# A minibinder against small nuclear ribonucleoprotein F, mutant by mutant

The starting design was a 91-residue, three-helix minibinder that laid its first helix across small nuclear ribonucleoprotein F, a member of the spliceosome's Sm ring.

Target sequence: MSLPLNPKPFLNGLTGKPVMVKLKWGMEYKGYLVSVDGYMNMQLANTEEYIDGALSGHLGEVLIRCNNVLYIRGVEEEEEDGEMRE

Starting binder: SLEAEAAEKILEAYLNMLFFKNIVESMSASGGSPEDDFQIRGVEEVLDEFERILREVRRQMGDMFAENIDKFLSFIEYIRELLEEARRQRQ

Modelled complex:
Amino acid sequence: MSLPLNPKPFLNGLTGKPVMVKLKWGMEYKGYLVSVDGYMNMQLANTEEYIDGALSGHLGEVLIRCNNVLYIRGVEEEEEDGEMRE
Amino acid sequence: SLEAEAAEKILEAYLNMLFFKNIVESMSASGGSPEDDFQIRGVEEVLDEFERILREVRRQMGDMFAENIDKFLSFIEYIRELLEEARRQRQ
Repeated sequence: MSLPLNPKPFLNGLTGKPVMVKLKWGMEYKGYLVSVDGYMNMQLANTEEYIDGALSGHLGEVLIRCNNVLYIRGVEEEEEDGEMRE
Repeated sequence: SLEAEAAEKILEAYLNMLFFKNIVESMSASGGSPEDDFQIRGVEEVLDEFERILREVRRQMGDMFAENIDKFLSFIEYIRELLEEARRQRQ
């Protein structure tokens, strides 16, 4: 059985979920993925900006152009139970 | 299931490879700059990680997804060629 070969449905499946988007400029945005268009441009809500791992600001609603994205991944809503390498 | 987990890893890799392609094409459109070397290293590190993941899935799953994985491995090599060209233009 072969997979659907289109990754856009996978990206759309992250909609409504918390994501982390790292930009090619080095900063990271954590927020809820609100929408994705046909070019994979993304809109995030409740977005926090991180520079070198430190919170640098709360940006609210942000539009991210696809050409600025280095990678995106889902961020599971983890409590203080040590999701890191422990 | 193992099958579903393998599918997710493959799709995640493919999604992020499309972003890598956008970055490399953006470098060509904007010309060389010092930030390009930082971006090239970032892309190379993630490409290496996704290649490792794809080869592991290919080994674990046998013929399942093999055609998809081989296409993505070829796409990774294509992106690497673009990065080498970009690196040479900066030297």

Structures and outcomes alike were computed rather than measured, with each effect drawn from a comparison of predicted interfaces.

Along helix 1, binder residues I10, L11, E12, Y14 and L15 met the target's N-terminal loop and helix. Binder F19 sat among target M40, M42, C66, V69 and I72, while binder N16, F20 and I23 followed the target strand around L70. Helix 2 reached the same strand and the target's W25 loop, and binder F65 and N68 lay against the target's N-terminal loop.

Each mutant was built on, and compared with, the best design so far, called the template.

## The N-terminal region and the L70 strand

Relative to the starting template, L11H/F65W was predicted to disfavor complex formation. Binder L11 had rested on target F10, and binder F65 on target L3, but the mutant could not be placed reliably. A polar histidine or a bulky tryptophan may have suited these greasy contacts poorly, though their effects could not be separated.

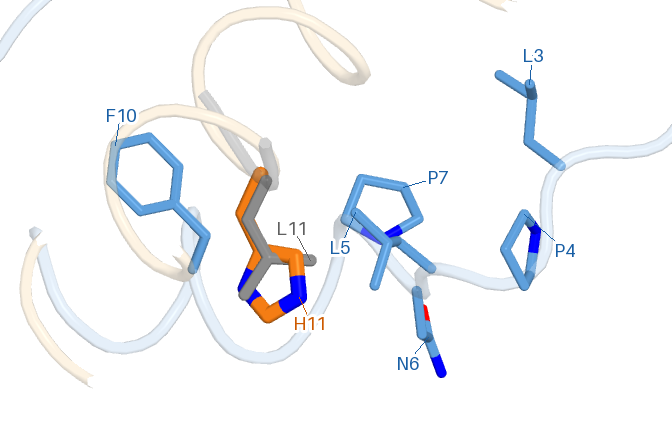
L11H beside target L3 through P7 and F10, with the old side chain in gray, the new one in orange and target residues in blue. These views use one predicted model apiece and draw its polar contacts as dashes; a bond that most other predictions lack is treated as absent in the text.

F50Y rendered the binder far stickier toward the target in the prediction. The phenylalanine on helix 2 had no steady partner, whereas tyrosine, with its added hydroxyl, formed a hydrogen bond to target R73. Binder E12 also gained a salt bridge to that arginine, and binder E8 and L15 picked up target F10 and I72, respectively. The benefit may therefore have been spread across the interface. This mutant became the template.

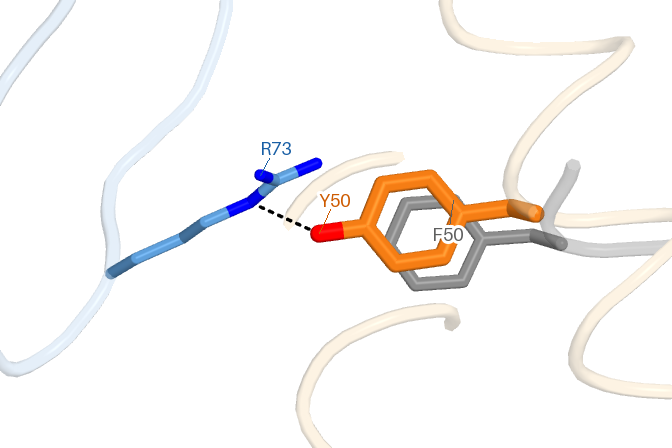
F50Y beside target R73.

With I23V/E49D, the binder's predicted hold loosened sharply, and the template stayed. Binder I23 had leaned on target K24 and L70, but valine only grazed target N67 and V69. Aspartate lost the salt bridge that binder E49 had made with target R73, and the hydrogen bond from binder Y50 vanished too. Each replacement removed just one carbon, suggesting that reach mattered at one or both sites.

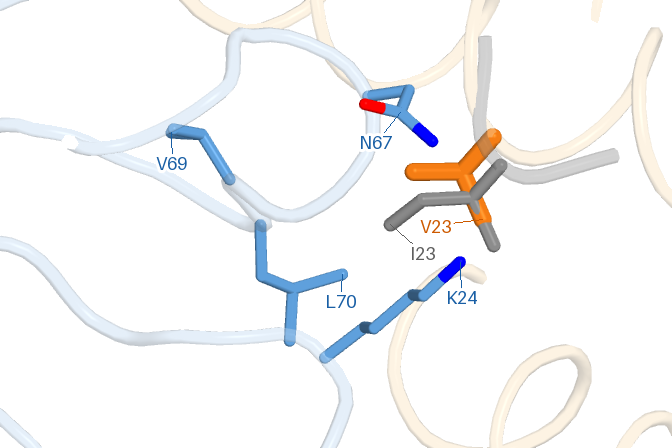
I23V among target K24, N67, V69 and L70.

The F20N/S26D mutant was predicted to bind better. At binder position 20, a ring lying against target L70 gave way to an amide hydrogen-bonded to that residue's backbone. Binder S26 had only brushed target K24, while aspartate formed a hydrogen bond with target N67. Polar groups plausibly suited this edge of the target, although neither replacement could take sole credit. Both were carried forward.

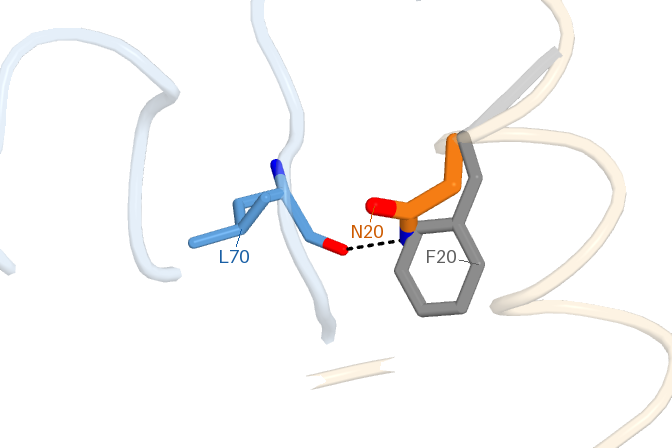
F20N beside target L70.

## The hydrophobic patch and its rim

For predicted binding, L15V/N68D was inconsequential and was not kept. Valine retained binder L15's contacts with target P7, F10 and L11 but fell short of target I72. Binder D68 stayed against target L3 and added a hydrogen bond to its backbone. The changes may each have been minor, or they may have cancelled.

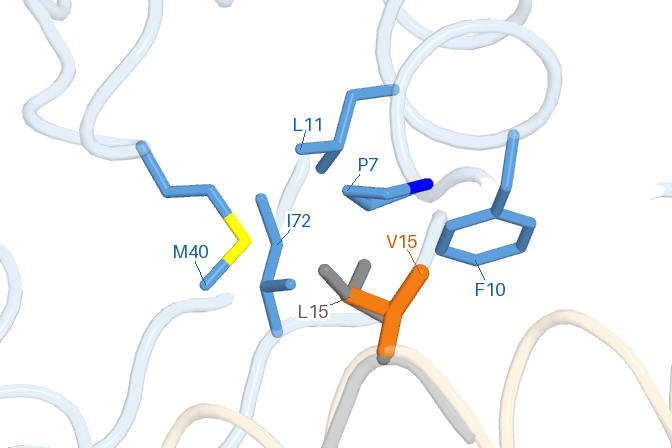
L15V among target P7, F10, L11, M40 and I72.

Relative to the template, L11S/F19Y seemed to leave modelled complex formation unaffected. Serine at binder position 11 kept target F10 but lost target P4. Tyrosine kept all of binder F19's hydrophobic partners and added a hydrogen bond to the backbone of target M40. The pocket apparently had room for a hydroxyl, but the pair offered no net gain and was set aside.

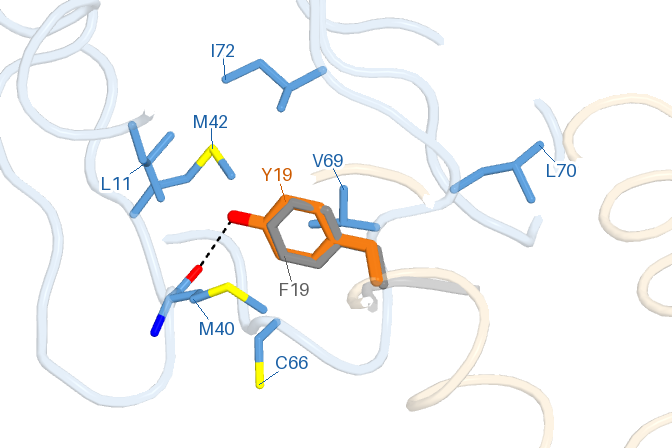
F19Y among target M40, M42, C66, V69 and I72.

E3R/F65Y made the binder no more or less sticky in the prediction, so the template stood. Binder E3 had lacked a steady partner, and arginine merely skimmed target M1. Tyrosine kept binder F65's contact with target L3 while losing target M1. These shifts at the probably flexible tip of the target seemed to count for little.

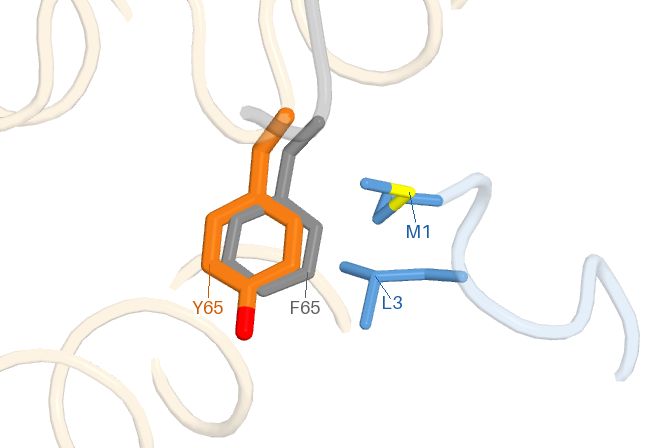
F65Y beside target M1 and L3.

With D26I/F65Y, the computed hold was essentially unchanged, as was the template. Isoleucine traded binder D26's hydrogen bond to target N67 for packing against it, and binder Y65 only grazed target M1. Elsewhere, binder L15 gained target M40, while binder F19 lost target M42 and I72. The hydrogen bond from position 26 thus looked dispensable.

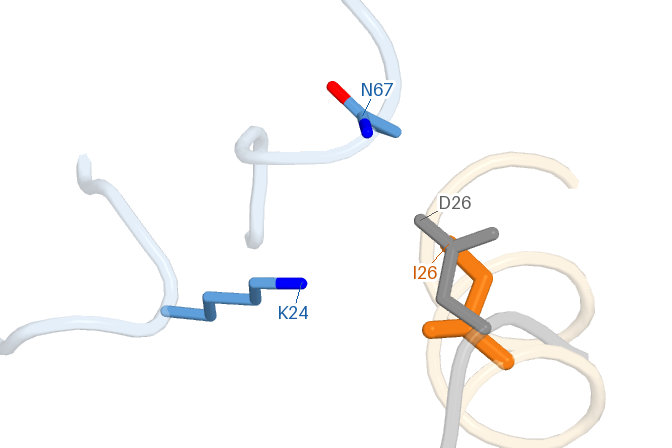
D26I beside target K24 and N67.

The Y14I/N22Y mutant was predicted to bind about as well and was not adopted. Binder Y14 had covered target L5 and P7, and the smaller isoleucine kept only the proline. At binder position 22, tyrosine settled on target C66, which asparagine had scarcely reached. Other contacts appeared, including a renewed hydrogen bond from binder Y50 to target R73, so gains and losses may have balanced.

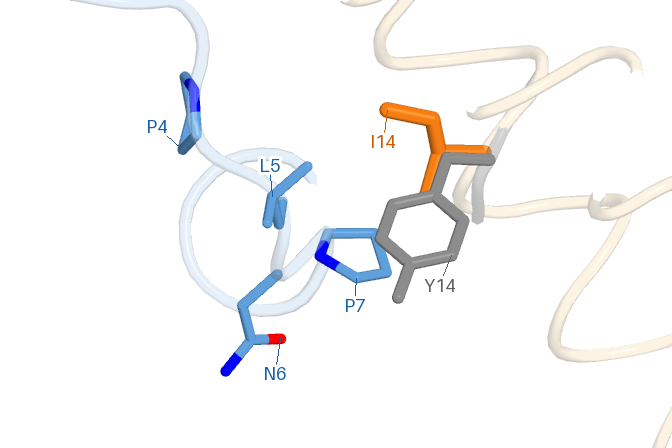
Y14I beside target P4, L5, N6 and P7.

## Along helices 1 and 2

For predicted binding, A7G/N20R was very harmful and was dropped. Binder A7 had lightly touched target L3, and binder N20 had bonded to the backbone of target L70. The mutant had no dependable placement, leaving no new contacts to explain the result. Glycine can destabilize a helix, and a long, charged arginine might have fitted poorly against the strand, so either could have been responsible.

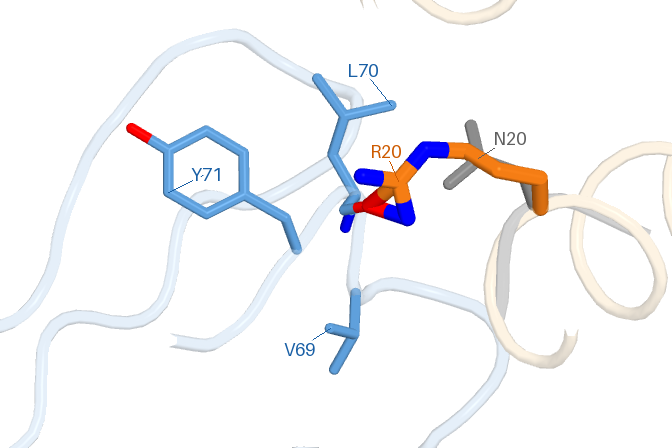
N20R beside target V69, L70 and Y71.

Compared with the template, L11Q/Q39N appeared to disfavor the modelled complex and was not kept. Glutamine at binder position 11 stayed on target F10 but lost target P4. Asparagine preserved binder Q39's contact with target K24 and added a hydrogen bond to the backbone of target W25. The contacts did not explain the decline, since L11S had lost the same proline in a neutral mutant.

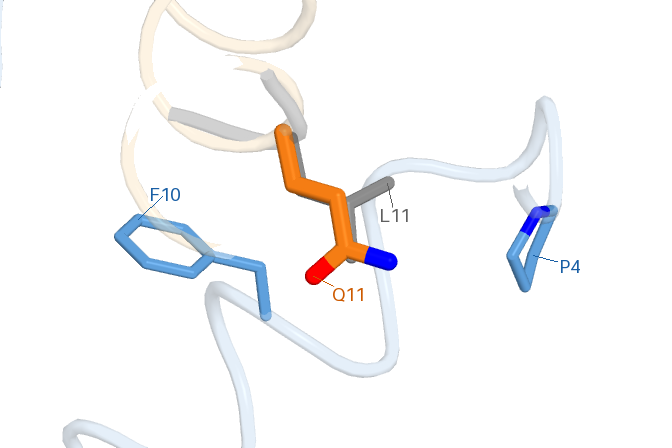
L11Q beside target P4 and F10.

V43W rendered the binder far less sticky in the prediction, and the template stayed. Binder V43, on helix 2, had made only glancing contact with target L70, yet with tryptophan no trustworthy arrangement of the complex emerged. The large ring probably crowded the target strand or the binder's own helices. A light contact need not mean there is room to spare.

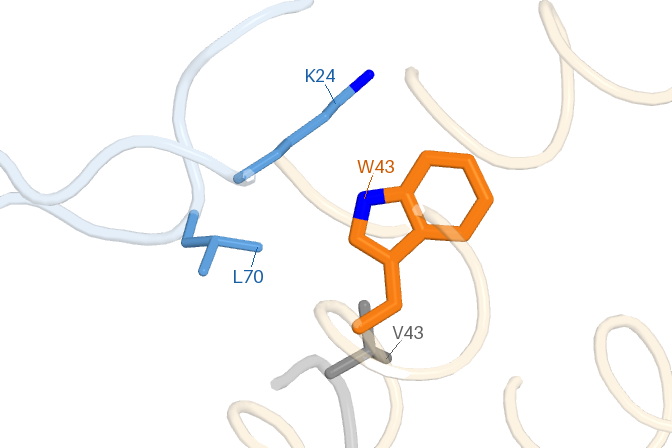
V43W beside target K24 and L70.

With A7D/F19V, the expected hold loosened greatly, and the pair was discarded. Binder A7 had only brushed target L3, whereas binder F19 had filled the pocket lined by target M40, M42, C66, V69 and I72. The mutant's position on the target was uncertain. Losing the aromatic ring was the likelier cause, though this pair alone could not establish that.

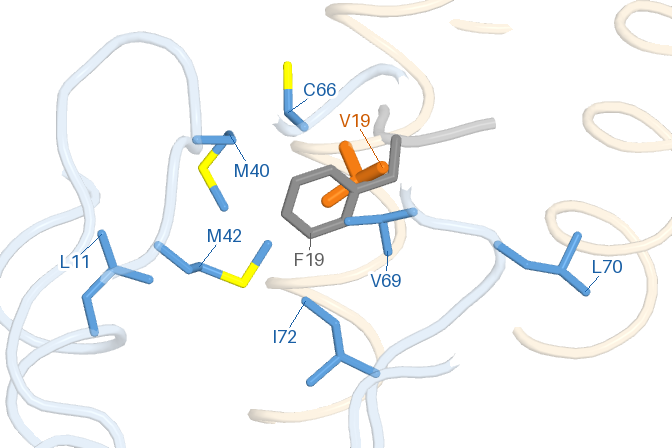
F19V among target M40, M42, C66, V69 and I72.

The L15V/V46R mutant was predicted to bind better and became the template. Binder V15 again kept target P7, F10 and L11 while giving up target I72. Binder V46 had touched target L70, and arginine extended across both it and target Y71, perhaps using its long aliphatic stem as a packing surface. The earlier neutral result with L15V hinted that arginine supplied the gain, but neither replacement was tested alone.

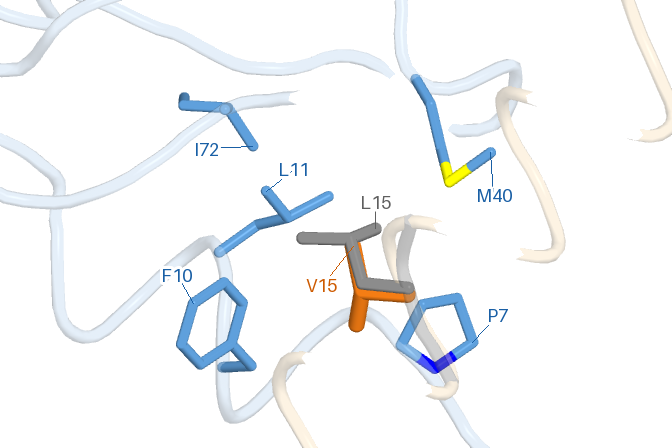
L15V among target P7, F10, L11, M40 and I72.

## The strand edge and the flanking loops

For computed binding, N20L/I40L made little difference and was not carried forward. Leucine exchanged binder N20's backbone hydrogen bond for packing on target L70, and binder position 40 had no steady target contact with either side chain. That hydrogen bond was apparently not essential. Since asparagine and leucine are both more compact than phenylalanine or arginine, size may have mattered more than polarity.

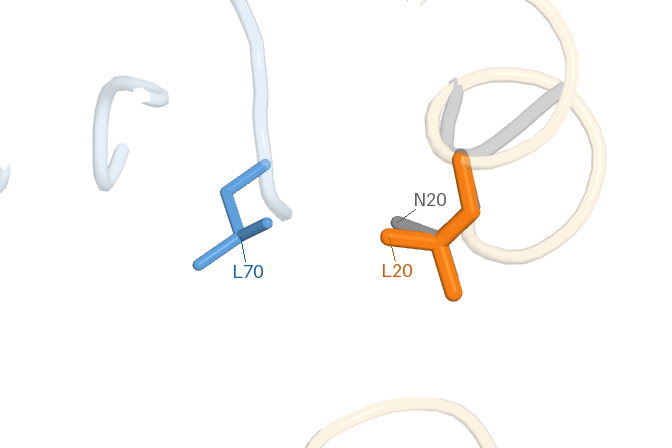
N20L beside target L70.

Relative to the template, A7D seemed to leave predicted complex formation unaffected, so alanine stayed. Its faint contact with target L3 disappeared at no evident cost. Although the template had changed in between, this pointed to F19V as the damaging half of A7D/F19V.

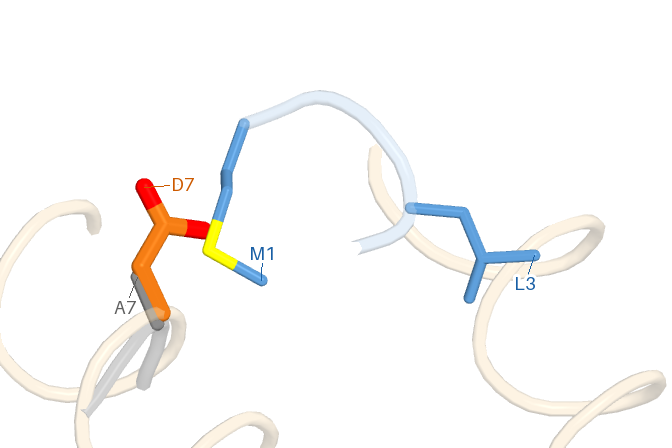
A7D beside target M1 and L3.

L18E/F38K left the modelled binder about as sticky as before and was not adopted. Binder L18 had rested on target P7 and M40, while glutamate only grazed the methionine. Lysine replaced binder F38's packing on target W25 and G26 with a hydrogen bond to the tryptophan's backbone. Both sites may have been exposed enough to accommodate a charge.

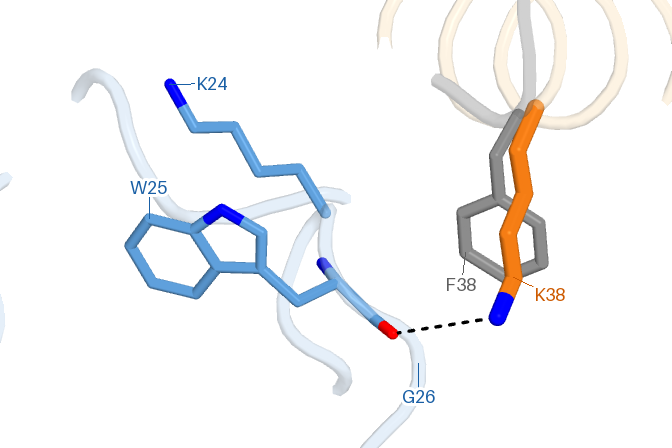
F38K beside target K24, W25 and G26.

## The whole interface

The best design carried L15V/F20N/S26D/V46R/F50Y. It was predicted to bind far better than the start, and its interface was modelled with confidence.

Final binder: SLEAEAAEKILEAYVNMLFNKNIVEDMSASGGSPEDDFQIRGVEERLDEYERILREVRRQMGDMFAENIDKFLSFIEYIRELLEEARRQRQ

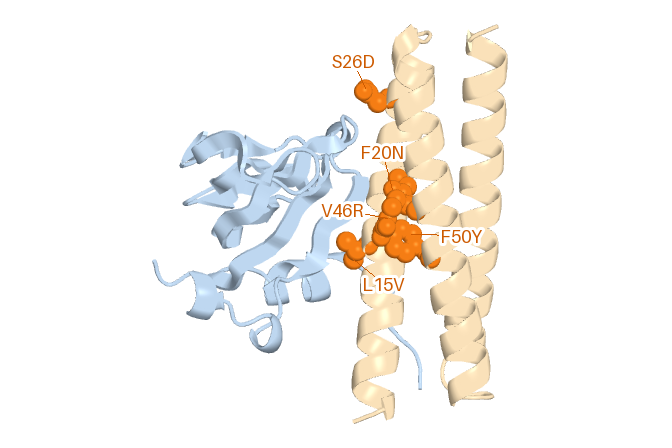
The final complex, with the target in pale blue, the binder in pale orange and side chains that differ from the start as orange spheres.

The predictions favored a hydrophobic center on helix 1. That meant an aromatic ring at binder position 19 for the pocket around target M40 and I72, and leucine or valine at position 15 for target P7, F10 and L11. Binder N16, never varied, bonded to the backbone of target I72, and binder I23 spanned target K24, V69 and L70.

Around that center, they favored a compact residue at binder position 20 together with aspartate at 26, which in the final design met target K24 and N67, though isoleucine was tolerated there. On helix 2, the preferred design had arginine at 46 across target L70 and Y71, and tyrosine at 50. That tyrosine gave the clearest single gain, even though its hydrogen bond to target R73 came and went and was not among the final contacts.

The predictions argued against tryptophan at binder position 43 and, very likely, a small side chain at 19. Shortening binder I23 and E49 together or combining A7G with N20R was also very costly, and L11H/F65W and L11Q/Q39N less so. Extra hydrogen bonds at the rim were no guarantee of better predicted binding.